Our target is the TnsA endonuclease N-terminal domain-containing protein from Paracoccaceae.

Target sequence: MLQEFWCASFEEACVYENLAAHPEVMSFAEQLTRVNFVNDVGDATHTRIDVHVLLRNSEEVLISVKYDEKAKRPSYLAEVQSIAQQASRSVADRLTVLSRFSFHPIYRACAHEIHRARRGWDPDADRIVLEGALGLSETFTFGQLVDRTALGPRGHRAAIRLIGDGDIRKHLVDPFAPDTVCWRTAE

The binder is a small helical protein of 69 residues, and it starts out like this.

Starting binder sequence: MVEELFKFLKKHGLGDLYKLAENIKARGRISSEEAEILSDLIYIFRKNGMNEEAKELKEILAKIVREQR

The two are predicted to dock like this:
């Protein structure tokens, strides 16, 4: 019905938003990948997977996006597992199902903050905060990162963008709070 | 400096992390890998509904990071 169609479009948008903010996601593409399989009645067929993700560790993940109730349905999960077992390894490394609730509530809030910060593109602030981070220890708090440059709100937004881009790391489910511990990746 | 961390680890039966705490103490600094491990543990406490434990460990971790050399 109309509500289910709207929810599916919204569900996809939410998943895309969370993928786009994820520091381990290098790229993703919508509706790009077909997977051939044999269905329950023995017919050779195919399906187009909603999202094809490339992660920084080179893993390729196919994602089927469904609203939460369908994503949890055992018959649907069994169908997805059957398709995943039949999928060629040359297509992707795995297939999973996500809904907008597959992301922890704190991570979803962080993703929103990242997107909000990105709307105010400020490469000068980003450079200044990143240079400031190079003067800190390997580990530091988000508060130390922000306070080091004395840029106030500009610095706060820049720190969020740097974390979303993966230049500065924090645990995915830790909020943007002054006592949140951050780090640089060792070379 | 890490005394609160040792006490926390003992209180919660996390003896296999004593070496991590000893290394932080000896170095006087917490590495990115060690910070990530403790941050993962904070999340594990949250995921299991142990919110007070997660909060306590987060405060301990933040203090170590602020007070390191």
């Amino acid at each position: 019905m109309l509500q289910e169609f709207w929810c599916a479009s919204f569900e996809e948008a939410c998943v895309y938003e969370n993928l786009a903010a994820h520091p381990e996601v290098m790229s993703f593409a919508e509706q790009l990948t077909r997977v051939n399989f044999v269905n329950d009645v023995g017919d050779a067929t195919h399906t187009r997977i909603d999202v094809h993700v490339l992660l920084r560790n080179s893993e390729e993940v196919l994602i089927s996006v469904k609203y939460d109730e369908k994503a949890k349905r055992p018959s649907y999960l069994a169908e997805v597992q059957s398709i995943a077992q039949q999928a060629s390894r040359s297509v992707a490394d795995r297939l999973t199902v996500l809904s907008r609730f597959s992301f922890h509530p704190i991570y979803r809030a962080c993703a929103h903050e990242i997107h909000r910060a990105r709307r105010g593109w400020d490469p000068d602030a980003d450079r200044i905060v990143l240079e400031g981070a190079l003067g800190l220890s390997e580990t530091f708090t988000f508060g130390q990162l922000v306070d080091r440059t004395a840029l106030g709100p500009r610095g706060h937004r820049a720190a969020i963008r740097l974390i979303g881009d993966g230049d500065i790391r924090k645990h995915l489910v830790d909020p943007f709070a002054p006592d949140t511990v951050c780090w640089r990746t060792a070379e | 400096m890490v005394e609160e961390l040792f006490k926390f680890l003992k209180k919660h039966g996390l003896g296999d992390l004593y070496k991590l705490a000893e290394n932080i103490k000896a170095r006087g600094r917490i590495s990115s890998e060690e910070a990530e491990i403790l941050s993962d543990l904070i999340y594990i406490f949250r995921k299991n509904g142990m919110n007070e434990e997660a909060k306590e460990l987060k405060e301990i971790l933040a203090k170590i990071v602020r007070e390191q050399r």

Every structure and every outcome I describe is a computed prediction, and none has been tested at the bench.

Step one pairs I30Q, in a loop of the binder, with D40S, in its third helix. The pair is predicted to impair binding by a large margin, so the starting design remains the running best. Before the change, the I30 side chain packs against target T139 while its backbone hydrogen-bonds to the same residue. Q30 keeps only the backbone bond. D40 hydrogen-bonds to target H171, and S40 makes no steady contact. Perhaps the shorter, uncharged serine cannot replace aspartate beside that histidine, but the two mutations arrive together and we can't divide the blame.

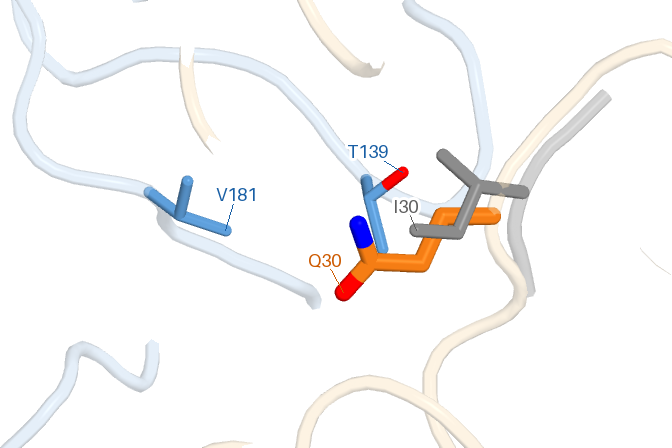
Close-up of I30Q with target residues T139 and V181; the old side chain is gray, the new one orange and the target blue. Throughout, dashed lines are the polar contacts of just the one model drawn; some don't hold up in repeat predictions, and the text doesn't count them.

Next come K58F and V65I, both in the fourth helix. The calculation disfavors them, and the running best stays put. K58 forms salt bridges with target D174 and D179 and hydrogen-bonds to T180, while V65 packs on T139, F140, T141 and V181. With the mutations, the binder is modelled in a different place: F58 sits against S27, F28, A29, L32, H52 and L54, and I65 against M26 and S58. A likely factor is that phenylalanine has no positive charge to offer the two aspartates.

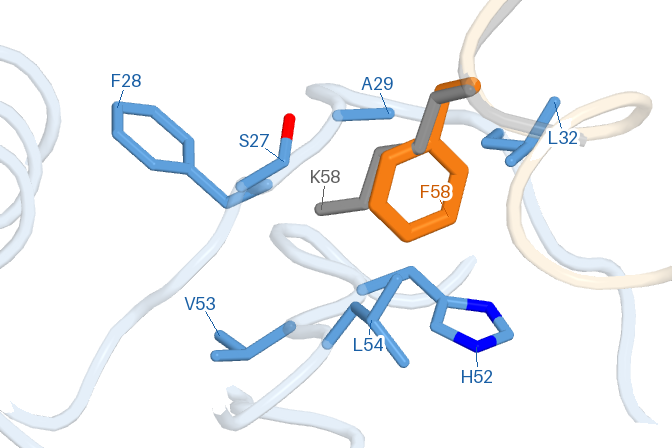
Close-up of K58F, with the old binder laid onto the new pose, beside target residues S27, F28, A29, L32, H52, V53 and L54.

Now S39T and R46Y, both in helix three. This combination is predicted to be damaging, and it is not carried forward. S39 touches H171 and W183 on the target; T39 keeps only H171. R46 makes a salt bridge with D174 and a side-chain hydrogen bond to the backbone of V173, whereas Y46 has no steady contact. Tyrosine is neutral, which probably matters next to an aspartate. Elsewhere, binder R66 picks up a salt bridge with D179, but K58 loses its own.

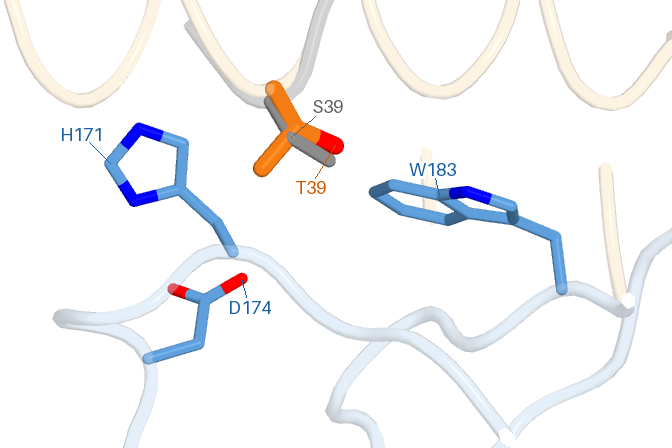
Close-up of S39T with target residues H171, D174 and W183.

The fourth step combines L20T, in helix two, with I30V, in the loop. The pair is predicted to improve binding, and the design carrying both becomes the running best. The contacts don't tell us why. Position 20 touches nothing on the target before or after. V30 keeps the backbone hydrogen bond to T139 but loses the side-chain packing that isoleucine had there. Around them the shifts are small: K58 gains contact with T180, and V65 gives up T141.

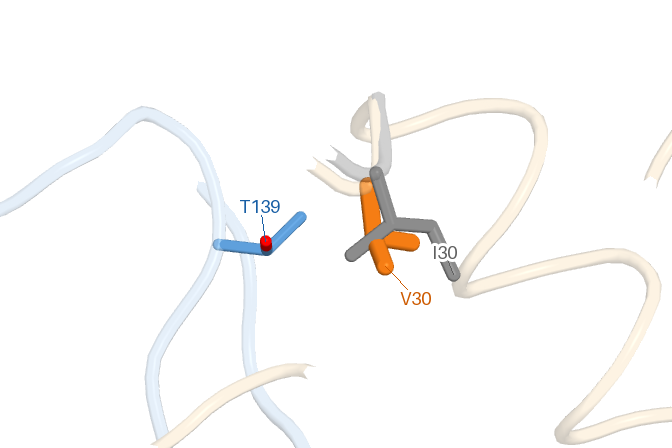
Close-up of I30V with target residue T139.

On that new background we try S39G with R46M. Binding is predicted to be impaired, and the running best is unchanged. G39 has no side chain to speak of and keeps only a marginal contact with H171, losing W183. M46 lies against V173, but the salt bridge to D174 is gone. As with tyrosine at this position, an uncharged side chain seems a poor partner for the aspartate. D40 also loses its hydrogen bond to H171, and Y43 its packing there.

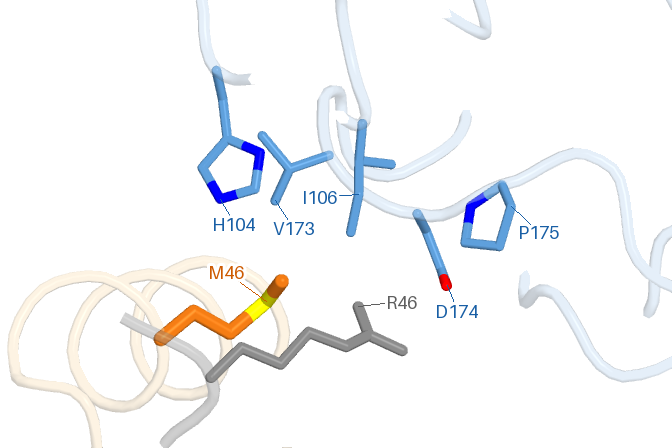
Close-up of R46M with target residues H104, I106, V173, D174 and P175.

Then D40L in helix three, together with L61F in helix four. The calculation strongly disfavors this pair, and we keep what we had. F61 actually gains a neighbor, touching W183 as well as V181. L40, however, makes no steady contact where D40 had hydrogen-bonded to H171, and a nonpolar leucine side chain cannot restore that bond. S32 also loses its packing on E138 and W183. The added aromatic contact evidently doesn't make up for the rest.

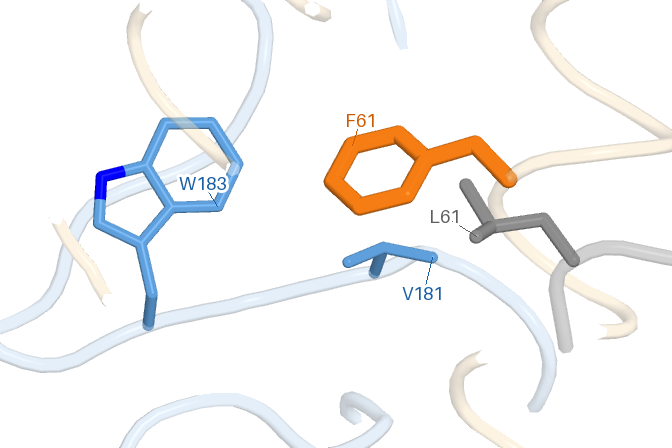
Close-up of L61F with target residues V181 and W183.

Consider A35L and E36R, neighbors on helix three. They are predicted to be severely damaging, and neither is adopted. In the running best, A35 packs on T139 and W183, and E36 rests against W183. With both mutations the model no longer settles on a reliable placement of the binder, so there are no new contacts to read. One possibility is size: leucine needs more room than alanine does against the target. The charge reversal at 36 could matter equally.

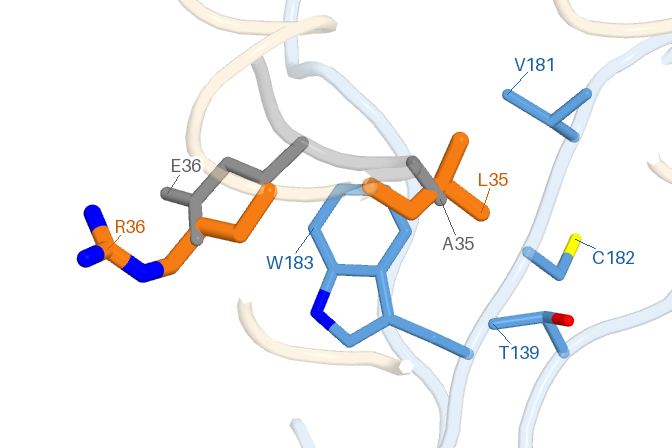
Close-up of A35L and E36R with target residues T139, V181, C182 and W183.

S39T returns, this time beside Y43N in the same helix. The outcome is again predicted to be worse, and the running best holds. T39 keeps H171 and loses W183, just as before. Y43 packs on H104, H171 and V173; N43 retains the last two but drops H104. Asparagine is smaller and not aromatic, which may explain the reduced contact. K58, farther along the interface, also loses its salt bridge with D174 and its contacts with T180.

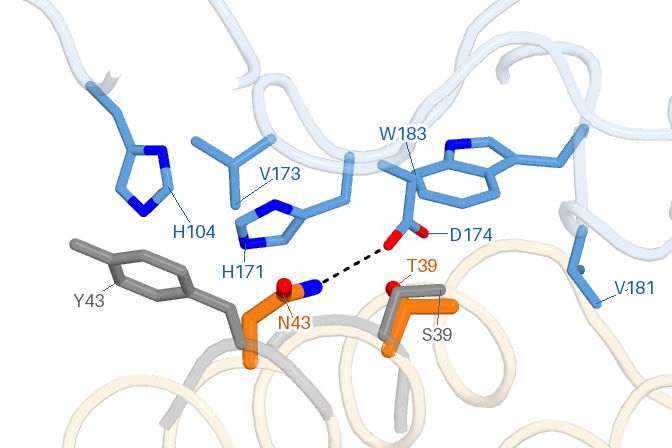
Close-up of Y43N and S39T with target residues H104, H171, V173, D174, V181 and W183.

The next pair is S32E, at the start of helix three, and Q68E, near the end of helix four. It is predicted to be highly damaging and goes no further. S32 is a busy residue: its backbone and side chain both hydrogen-bond to E138, and its side chain also reaches the backbone of R184. Q68 hydrogen-bonds to S137 and T139. After the change, no trustworthy arrangement emerges. Placing a negative glutamate beside the target's own E138 is a plausible cause, though Q68E adds negative charge too.

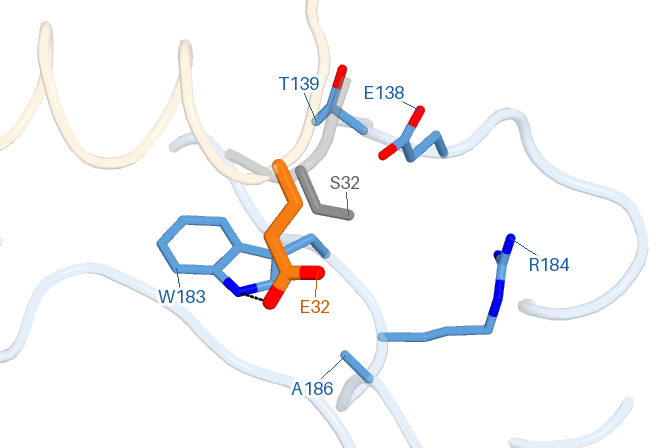
Close-up of S32E with target residues E138, T139, W183, R184 and A186.

Now S39L with V65T. The calculation disfavors the pair heavily, and the running best survives. Yet the mutated residues look well placed. L39 still touches H171 and W183, and T65 still packs on T139, F140 and V181, even adding T141. The visible losses lie elsewhere: S32 drops its bond to the R184 backbone, A35 leaves W183, and K58 no longer packs on D179. The direct contacts therefore don't explain so large a drop.

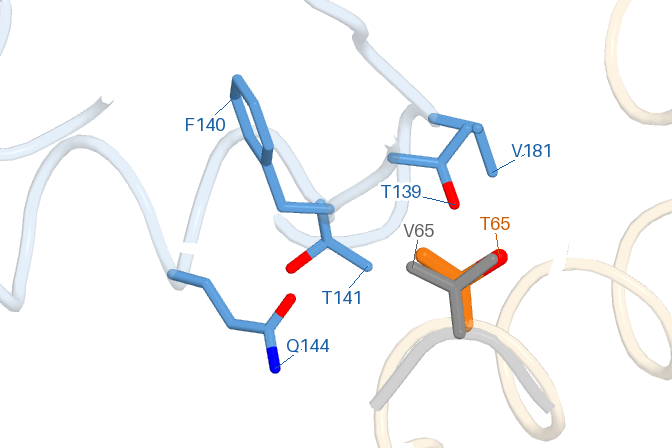
Close-up of V65T with target residues T139, F140, T141, Q144 and V181.

S32Y and Q68H follow. They are predicted to impair binding, and we don't carry them forward. H68 reproduces the hydrogen bonds of Q68. Y32 keeps its backbone bond to E138 and spreads over W183, T185 and A186, but the serine side chain's hydrogen bonds to E138 and to the R184 backbone disappear. Binder E33 also ends up near E138, where like charges should repel. More surface contact, then, is no guarantee of a better prediction.

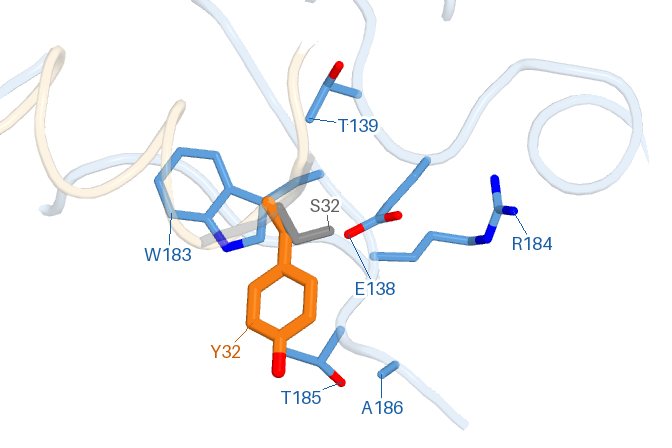
Close-up of S32Y with target residues E138, T139, W183, R184, T185 and A186.

R29G in the loop and E36D in helix three make the next step. Together they are predicted to be very damaging, so the running best remains. The local evidence is thin: D36 still packs on W183, and R29 had only a faint contact with S137, which G29 lacks. Nearby, S32 swaps its side-chain bond with the E138 side chain for one to that residue's backbone, and S39 stops packing on H171. These changes don't account for the size of the loss.

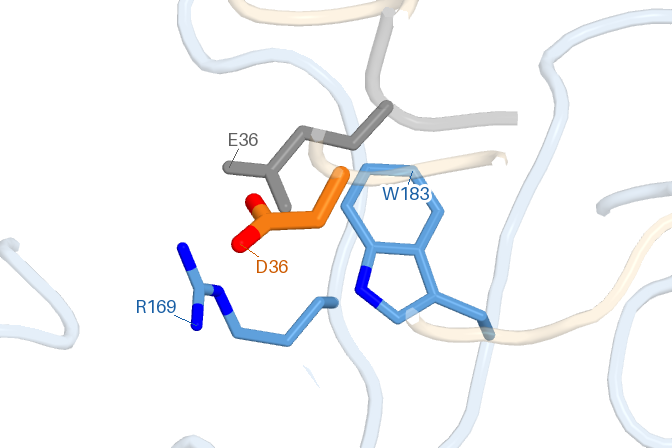
Close-up of E36D with target residues R169 and W183.

We move to helix four for A62Q and V65P. The prediction is much worse, and neither is kept. A62 packs on D179, and V65 packs on T139, F140 and V181. With the mutations, the model offers no dependable pose. Proline commonly disrupts helices, so V65P is a reasonable suspect, but the larger glutamine at 62 remains a second possibility.

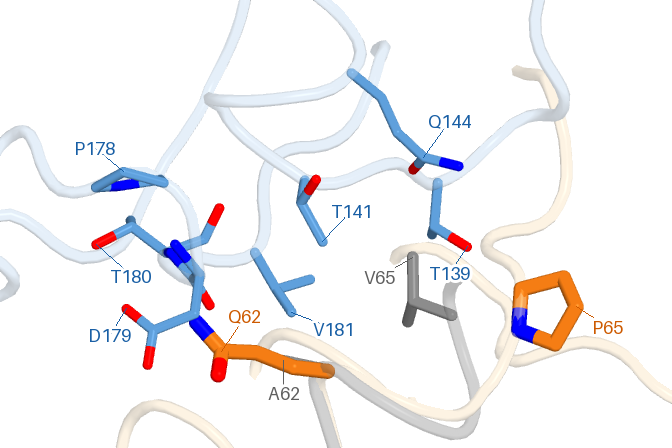
Close-up of V65P and A62Q, with the variant laid onto the earlier design's pose, beside target residues T139, T141, Q144, P178, D179, T180 and V181.

Next, Y43I and K58E. This pair is predicted to be severely damaging, and the running best stands. Y43 brings contacts with H104, H171 and V173, and K58 its salt bridges with D174 and D179. Once both are replaced, the binder has no reliable predicted placement. Glutamate puts a negative charge where two target aspartates already sit, so repulsion is a natural inference.

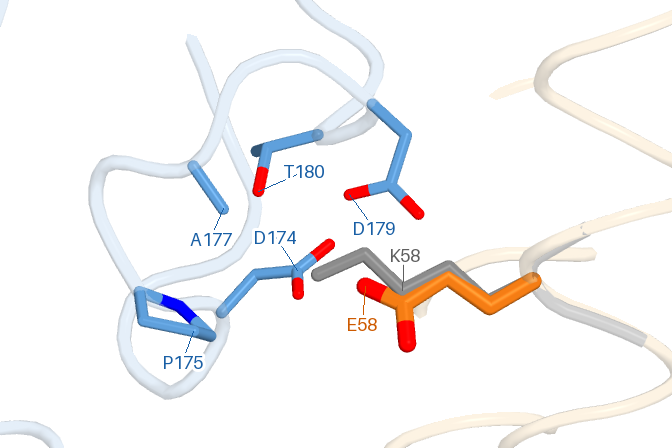
Close-up of K58E, with the variant laid onto the earlier design's pose, beside target residues D174, P175, A177, D179 and T180.

Position 58 comes up again in R29L with K58P. The calculation disfavors this strongly too, and nothing changes in the running best. P58 retains just a trace of contact with D174, and the bonds to D179 and T180 are lost. Proline lacks lysine's positive charge, which fits the loss. D40 also gives up its hydrogen bond to H171. L29 has no steady contact, though R29 had little to lose.

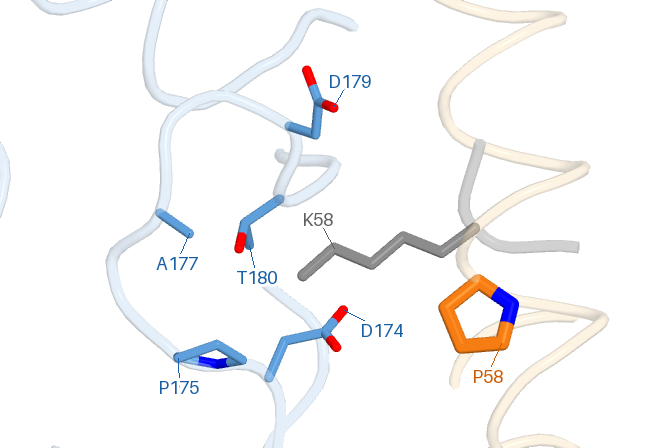
Close-up of K58P with target residues D174, P175, A177, D179 and T180.

Now F45L, in helix three, with R69N, at the tail of the binder. The pair is predicted to be advantageous, and the design with both becomes the new running best. Position 45 touches nothing on the target either way. R69 had no steady contact, but N69 packs on L136, and its side chain hydrogen-bonds to the backbones of S137 and T139. That new polar contact may well help. R29 also forms a salt bridge with E138, while K58 loses its contacts with D179 and keeps D174.

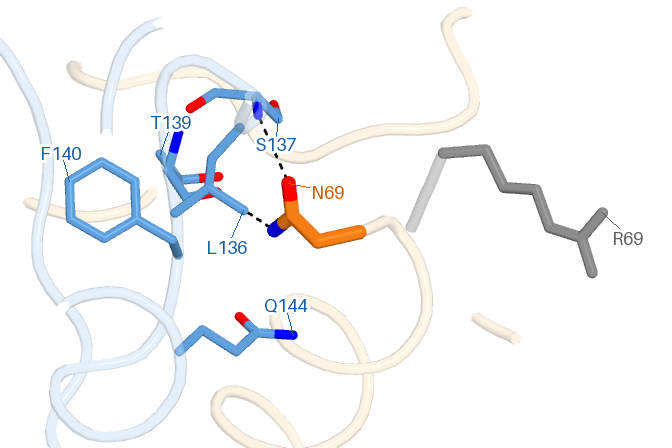
Close-up of R69N, with the old binder laid onto the new pose, beside target residues L136, S137, T139, F140 and Q144.

Then E36M with R66K. Predicted binding is essentially unchanged, so the pair is tolerated but not adopted. M36 packs on W183 as E36 did. K66 keeps the backbone hydrogen bond to Q144 and the packing against it. Lysine preserves arginine's positive charge, which is consistent with so little change.

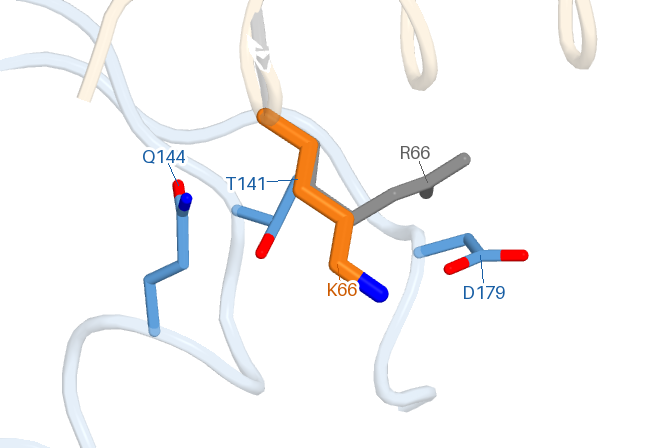
Close-up of R66K with target residues T141, Q144 and D179.

The overall best is therefore the running best from the F45L and R69N step, which also carries L20T and I30V. It is predicted to bind better than the starting design.

Final binder sequence: MVEELFKFLKKHGLGDLYKTAENIKARGRVSSEEAEILSDLIYILRKNGMNEEAKELKEILAKIVREQN

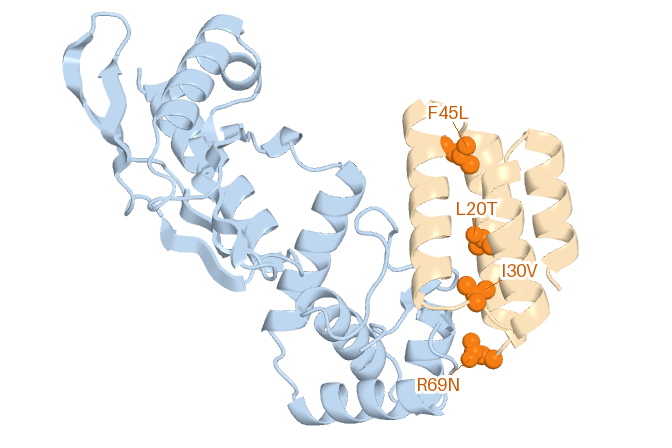
The whole final complex, with the target in pale blue, the binder in pale orange and the side chains that differ from the start as orange spheres.

So what does this target want from a binder? Every step changed two residues, so these lessons are tendencies, not isolated effects. The predictions favor positive side chains facing D174: arginine at 46 and lysine at 58. Neutral replacements at either position did worse, as did glutamate at 58. They favor aspartate at 40 beside H171, since serine and leucine both lost that bond in steps with large drops. Near E138 and R184, a small, polar serine at 32 looks better than glutamate or tyrosine. At 39, serine outlasted threonine, glycine and leucine.

Along the strand residues T139, F140 and V181, valine at 65 is the safest choice seen, and tyrosine at 43 suits the H104, H171 and V173 patch better than asparagine or isoleucine. At 30, valine fared well and glutamine poorly, each with a partner mutation. Asparagine at 69 adds a promising polar contact. Avoid negative charge near E138, D174 and D179, avoid proline within helix four, and be wary of enlarging the alanines at 35 and 62. Above all, don't count contacts alone: several variants gained some and were still predicted to bind less well.